Nanobody edits at the surface of a phage head-tail adaptor

The target is a head-tail adaptor from unclassified Caudoviricetes.

Target sequence: MQHKITAGQLTEYVVIKEGFNVPDENGEIGGERKVFDARADVLVRSGGELAQYGTVVTSEVITALMWYDKRAKNSMYIEWDGKVYRIEHVRPDSQKRSMIITAEIERDD

Starting nanobody, numbered sequentially along the chain: QVQLVESGGGLVQAGGSLRLSCAASGFTSNNLDMYWYRQAPGKEREWVAAIFVLFGITEYADSVKGRFTISRDNAKNTVYLQMNSLKPEDTAVYYCYVYWGKKYWGQGTQVTVSA

Predicted complex (target, then binder):
Amino acid sequence: MQHKITAGQLTEYVVIKEGFNVPDENGEIGGERKVFDARADVLVRSGGELAQYGTVVTSEVITALMWYDKRAKNSMYIEWDGKVYRIEHVRPDSQKRSMIITAEIERDD
Amino acid sequence: QVQLVESGGGLVQAGGSLRLSCAASGFTSNNLDMYWYRQAPGKEREWVAAIFVLFGITEYADSVKGRFTISRDNAKNTVYLQMNSLKPEDTAVYYCYVYWGKKYWGQGTQVTVSA
């Protein structure tokens, strides 16, 4: 059976952004720029592996299903629910109608 | 400890079939998205297939679509790659891969397809 997205499935709002990676003359890396926004189905996963002696290393990873946009790249960020995630994978389907983005929480404070 | 263990590689004639397995252990979840990559000698590692478990979606590289099938054991973090209609250009080391806060790679299993 062929996979199919319905509009009702894509209930979350996300923004795909890129940042500048060249430090300015003060050594500060520049801001970020919106590339596009989209509706998505977002699944949140957290967990990790147990270290010996009880230290748990955890991270938050999201997987976002949305309509295909060729501008999405692994070097970019996805903002969702007030948080920014670094994109690790962009996987379009074979007909380039949809894509799945996997991203890990970017450290913020 | 975290382990990804591939098996099922070997030597096969062109047109033949192989089934690879990857068992994932040591993770706090059994709903892992899992990937197959391959690397031929002197070439960069390339993506082959993925299974996105909670979405119920599988995706394939164009070079293997229609010939390879990724599937999963519903009860555990074990993924399979059924490889049919094998060609000499499918010769590579095949790696299981999981992204879960960091990148986890198996040690690989050799697949060799002779003419």

Every structure and binding outcome here comes from computation, and none has been measured.

The first candidate, Leu54Trp + Ile57Leu in the nanobody's CDR2, is predicted to weaken binding. In the starting design, Leu54 lies against the target's Leu43 and Arg45, and Ile57 against its His3, Leu65 and Ile100. Tryptophan may be too bulky here, or leucine the wrong shape, but the edited nanobody cannot be placed reliably enough to tell.

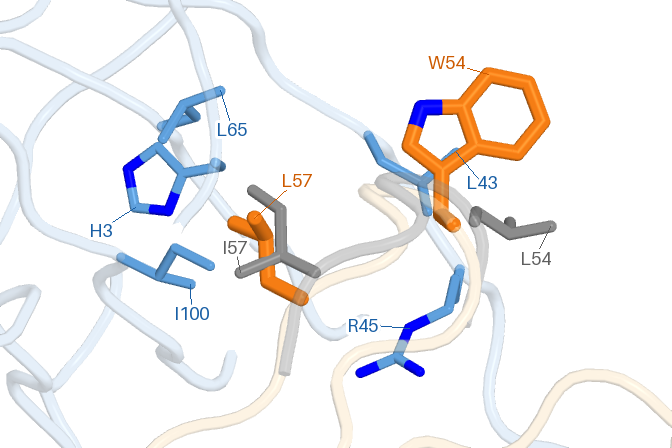
Leu54Trp + Ile57Leu, with old side chains in gray, new ones in orange, and target His3, Leu43, Arg45, Leu65 and Ile100 in blue. Only one of the repeated predictions is pictured each time, with dashes for its possible hydrogen bonds; a bond that most other predictions lack is treated as absent in the text.

With Asp33Trp + Glu59Arg, predicted affinity falls below that of the start. Asp33 in CDR1 forms a salt bridge with target Arg45, which tryptophan cannot replace. Glu59 in CDR2 hydrogen-bonds to the backbone of target Ser94 but sits near the like charge of target Asp93, so arginine looks reasonable on paper. Any benefit is hidden in this pair, which has no dependable pose.

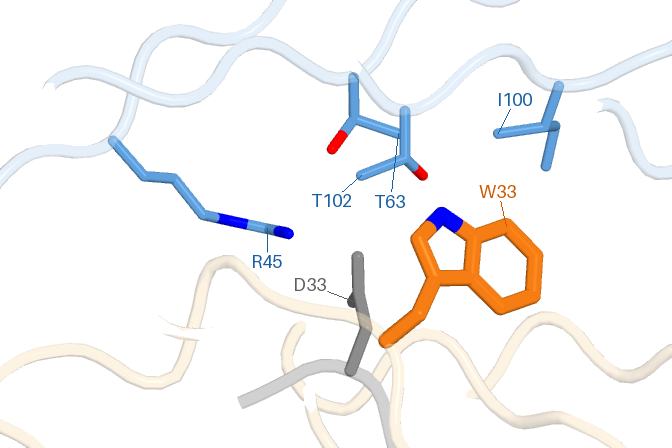
Asp33Trp, overlaid on the earlier pose, with target Arg45, Thr63, Ile100 and Thr102.

Asp33Lys + Ile57Leu is expected to reduce affinity, so the starting design stays. The new contacts are uncertain, but lysine would put a positive charge beside target Arg45, plausibly turning attraction into repulsion. The leucine may also contribute.

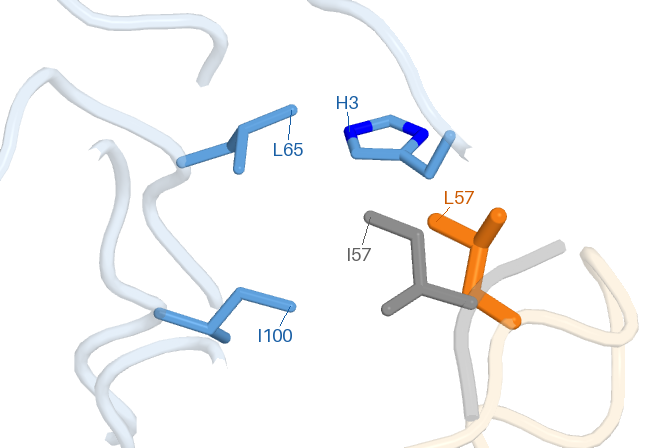
Ile57Leu, overlaid on the earlier pose, with target His3, Leu65 and Ile100.

Phe55Tyr + Trp100Tyr leaves predicted affinity about the same and is not kept. In CDR2, Tyr55 retains phenylalanine's packing against target Asp41, Leu43, Thr63, Leu65 and Ile100, and adds hydrogen bonds to Thr63 and the nearby strand backbone. In CDR3, Trp100 covers the target from Arg45 to Gly48, whereas tyrosine rests only on Ser46. Gains and losses may cancel, even with a new salt bridge from binder Lys103 to target Glu88.

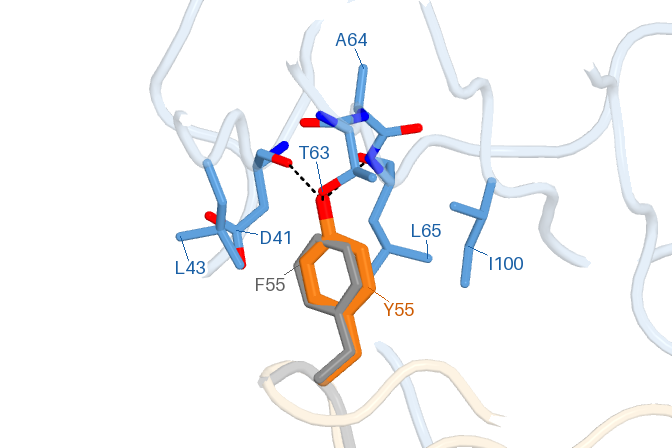
Phe55Tyr with target Asp41, Leu43, Thr63, Ala64, Leu65 and Ile100.

For Tyr35Asn + Thr58Ile + Tyr99Phe, predicted affinity rises, making this the best design so far. Binder position 35 only grazes the target with either side chain, and position 58 makes no lasting contact. In CDR3, Phe99 gives up tyrosine's hydrogen bond to target Glu104, stays against Val61, Glu88 and Glu104, and trades His89 for Thr102 as a neighbour. Binder Tyr97 also loses its hydrogen bond to target His89. These contacts do not readily explain the gain, and no single edit can be credited.

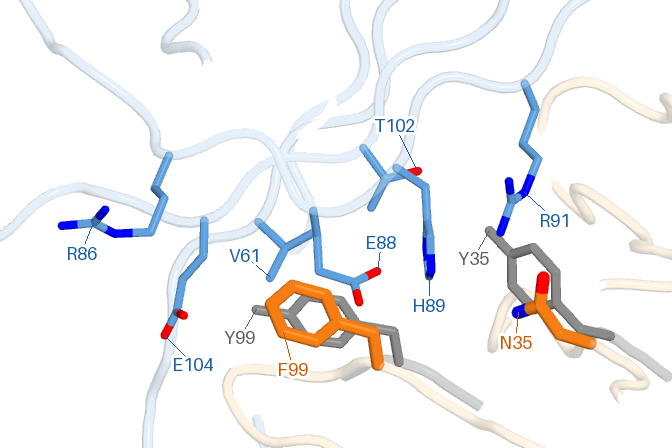
Tyr99Phe and Tyr35Asn with target Val61, Arg86, Glu88, His89, Arg91, Thr102 and Glu104.

On that background, Phe55Tyr + Trp100Leu is predicted to strengthen binding, and both edits are carried forward. Tyr55 keeps most of the old ring's packing while hydrogen-bonding to the target's Thr63 side chain and the backbone of Asp41, Thr63, Ala64 and Leu65. Leu100 covers less than tryptophan, but still touches target Arg45 and Gly47, and its backbone bonds to target Thr58. Leucine may suit this spot better than the earlier tyrosine, although the two backgrounds differ.

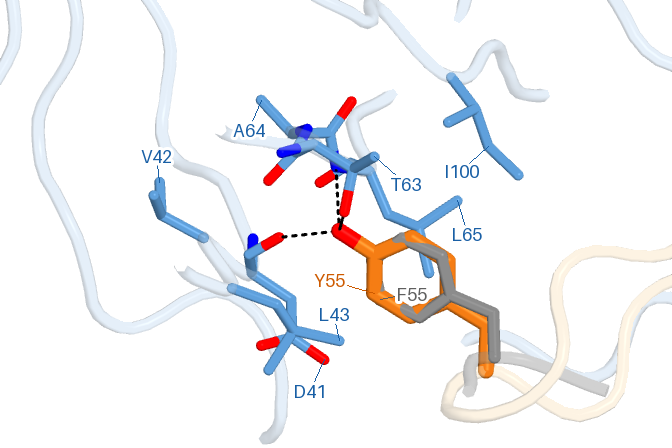
Phe55Tyr with target Asp41, Val42, Leu43, Thr63, Ala64, Leu65 and Ile100.

Gly56Arg + Lys103Arg makes little difference to predicted affinity and is set aside. Binder position 56 has no stable contact before or after. Arg103 forms a salt bridge with target Glu88, which lysine only brushes. An added ion pair need not help, perhaps because both charges must shed water to form it.

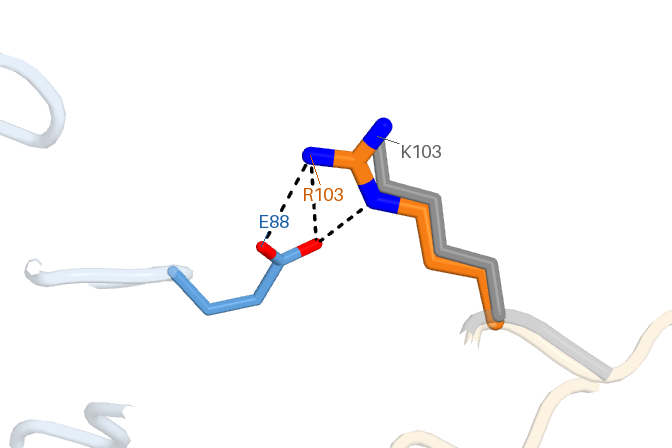
Lys103Arg with target Glu88.

With Leu32Val + Ile57Phe + Phe99Tyr, predicted affinity is far lower than for the best design so far, and no reliable pose emerges. Binder Leu32 has no steady target partner, and Tyr99 was accommodated in the starting design. That casts some suspicion on fitting a phenyl ring where Ile57 meets target His3, Leu65 and Ile100, though either other edit could share the cost.

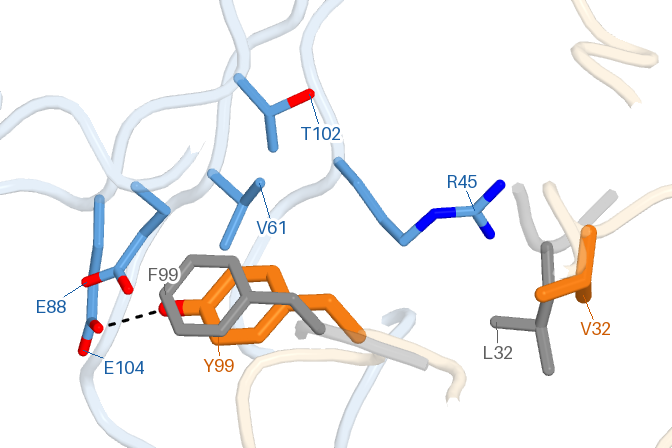
Phe99Tyr and Leu32Val with target Arg45, Val61, Glu88, Thr102 and Glu104.

Tyr55Ile + Tyr97His is expected to reduce affinity sharply. Ile55 loses tyrosine's hydrogen bonds and, of its broad patch, touches only target Leu43. In CDR3, Tyr97 by now hydrogen-bonds to target Glu88, whereas histidine just skims target His89. Binder Leu54 and Glu59 lose contacts too, and new ones at binder Thr28 and Asp33 apparently do not compensate.

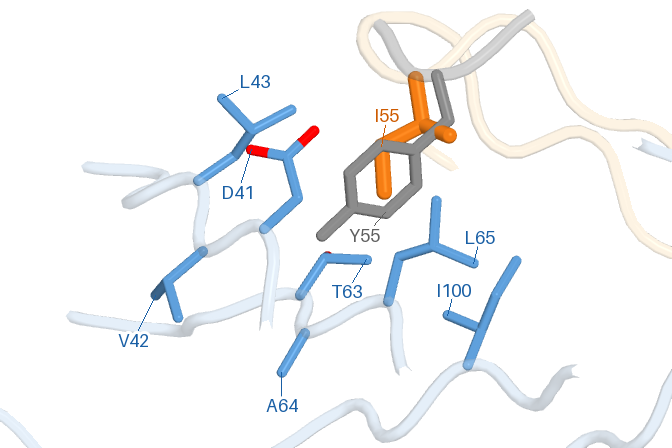
Tyr55Ile with target Asp41, Val42, Leu43, Thr63, Ala64, Leu65 and Ile100.

The candidate Asp33Glu + Lys103Leu is predicted to weaken binding greatly and cannot be positioned with confidence. Glutamate keeps the charge that pairs with target Arg45 but is one methylene longer, so that salt bridge may depend on exact reach. Leu103, however, also removes a positive charge near target Glu88, and the effects cannot be separated.

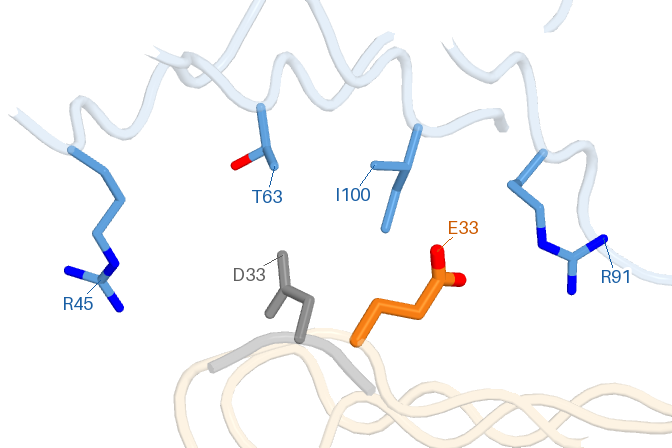
Asp33Glu with target Arg45, Thr63, Arg91 and Ile100.

After Glu59Arg + Phe99Asp, predicted affinity falls steeply. There is no trustworthy pose, but aspartate would replace a well-packed ring with a negative charge near target Glu88 and Glu104, a likely penalty. Arg59 has now appeared in two unfavorable pairs, so nothing supports reversing the charge opposite target Asp93.

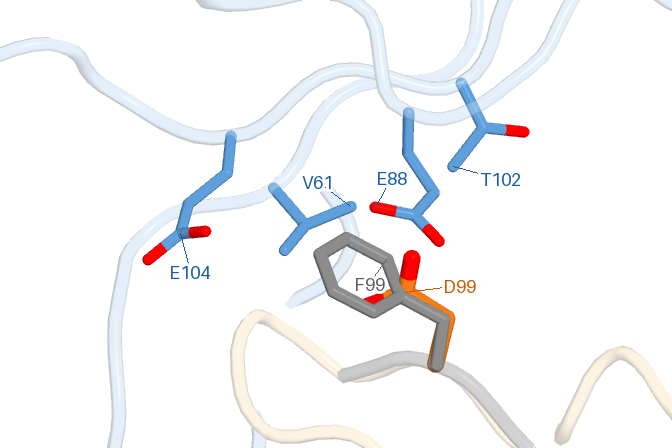
Phe99Asp, overlaid on the earlier pose, with target Val61, Glu88, Thr102 and Glu104.

Gly101Ala + Tyr104Thr, both in CDR3, gives lower predicted affinity. Gly101 lightly touches target Thr58, Ser59, Val61 and Glu104, while alanine settles against target Val57. Thr104 loses the hydrogen bond that tyrosine makes to target Glu49, probably because its hydroxyl cannot reach as far. That loss may outweigh the new packing.

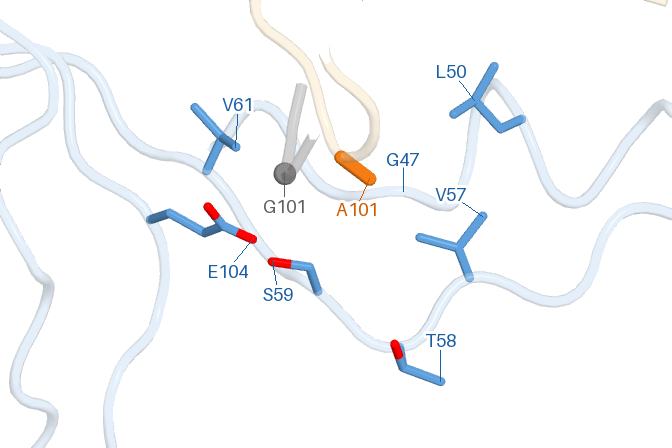
Gly101Ala with target Gly47, Leu50, Val57, Thr58, Ser59, Val61 and Glu104.

Phe52Gly + Tyr97His is expected to reduce affinity severely, and its binding mode is unresolved. Phe52 in CDR2 rests on target Arg91 and Ile100, and glycine removes that surface while possibly loosening the loop. Histidine again replaces the tyrosine that bonds to target Glu88, so both edits are plausible causes.

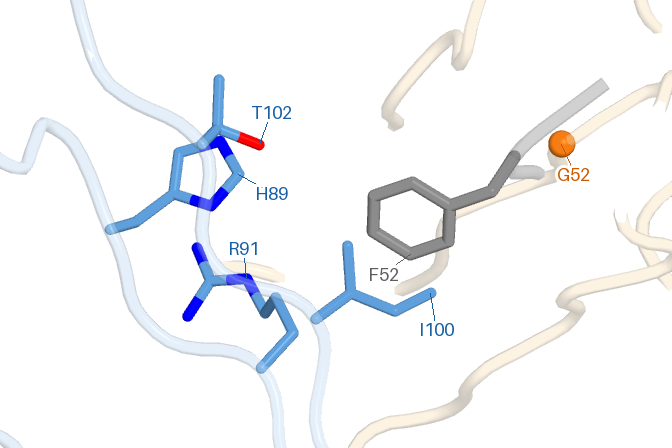
Phe52Gly, overlaid on the earlier pose, with target His89, Arg91, Ile100 and Thr102.

Asn31Asp + Phe52Tyr is expected to enhance affinity and becomes the best design so far. In CDR1, Asp31 keeps asparagine's backbone hydrogen bond to target Arg45 and adds a salt bridge, joining binder Asp33 around that arginine. Tyr52 preserves the ring contacts with target Arg91 and Ile100. The charge pairing is the more visible explanation, though neither edit is tested alone.

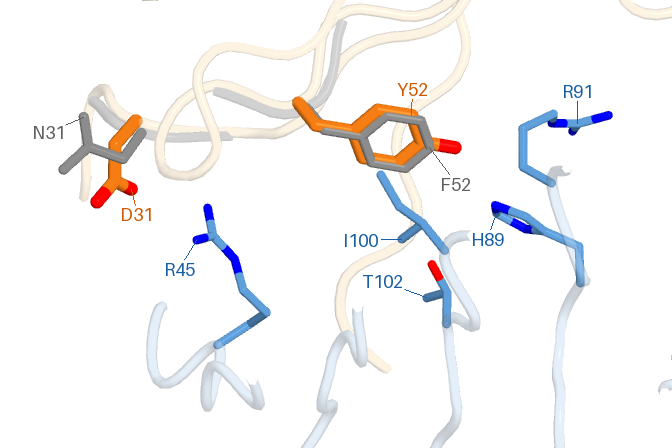
Phe52Tyr and Asn31Asp with target Arg45, His89, Arg91, Ile100 and Thr102.

With Phe27Tyr + Tyr55Leu, predicted affinity is much lower. Leu55 keeps most of the packing but loses target Asp41 and all of tyrosine's hydrogen bonds. Binder residue 27 shifts its faint contacts from target Gly48 and Leu50 to Arg45 and Ser46. Nearby, binder Gly26 and Thr28 lose their backbone pairing with target Leu50 and Gly48, and binder Val2 leaves target Glu49. Both CDR1 and CDR2 therefore seem to suffer.

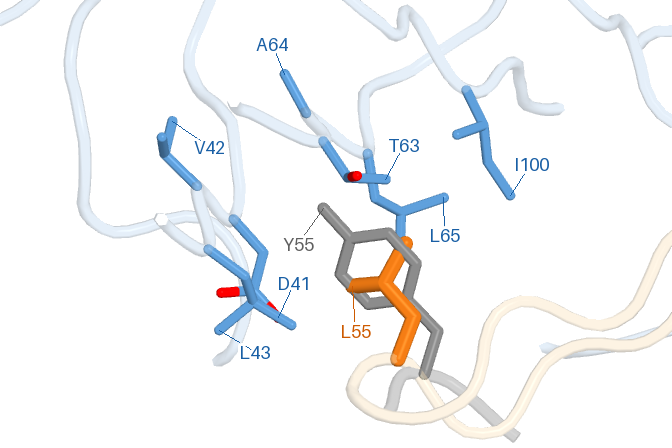
Tyr55Leu with target Asp41, Val42, Leu43, Thr63, Ala64, Leu65 and Ile100.

Leu32Gln + Gly101Ser is predicted to weaken binding substantially. Both positions go from glancing contact to hydrogen bonding, Gln32 with target Arg45 and Ser101 with target Glu49. Yet binder Thr28 loses its hydrogen bonds and packing with target Gly48, suggesting that the new bonds come at the expense of a more valuable fit between CDR1 and the target loop.

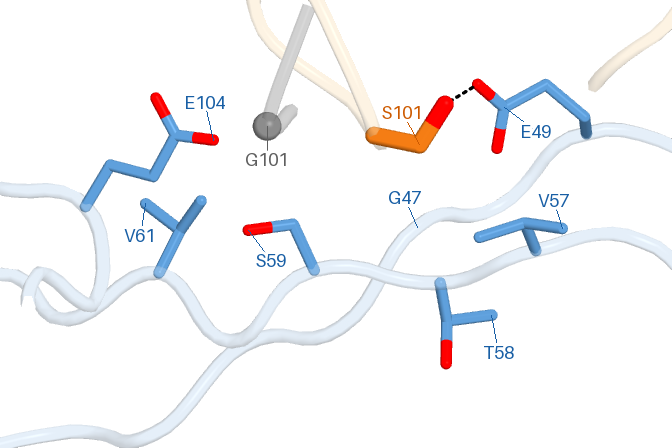
Gly101Ser with target Gly47, Glu49, Val57, Thr58, Ser59, Val61 and Glu104.

The best design overall carries Asn31Asp + Tyr35Asn + Phe52Tyr + Phe55Tyr + Thr58Ile + Tyr99Phe + Trp100Leu. Its predicted affinity is far higher than the starting nanobody's, and its interface is modelled with confidence.

Final sequence: QVQLVESGGGLVQAGGSLRLSCAASGFTSNDLDMNWYRQAPGKEREWVAAIYVLYGIIEYADSVKGRFTISRDNAKNTVYLQMNSLKPEDTAVYYCYVFLGKKYWGQGTQVTVSA

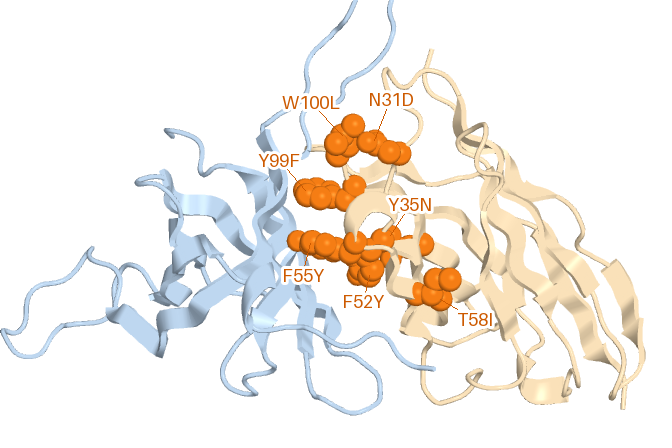
The whole final complex, with the target in pale blue, the binder in pale orange and side chains that differ from the start as orange spheres.

The predictions favor a binder that meets the target's strands with acids and rings, although the role of each position is inferred from combined edits. Target Arg45 is best served by short acidic side chains at binder positions 31 and 33. Binder position 55 favors tyrosine, which both covers the patch around target Leu43, Thr63 and Leu65 and hydrogen-bonds to its backbone, with aliphatic Leu54 and Ile57 alongside. The favored binder also has an aromatic ring at 52 against target Arg91 and Ile100, phenylalanine at 99 against target Val61 and Thr102, leucine at 100 by target Arg45, and tyrosines at 97 and 104 reaching target Glu88 and Glu49.

The predictions argue against extra bulk at binder positions 54 and 57, replacing Asp33, removing the rings at 52 or 55, and placing an acid at 99. They also favor preserving the backbone pairing of binder Gly26 and Thr28 with the target loop at Gly48 and Leu50, even over gaining new hydrogen bonds nearby.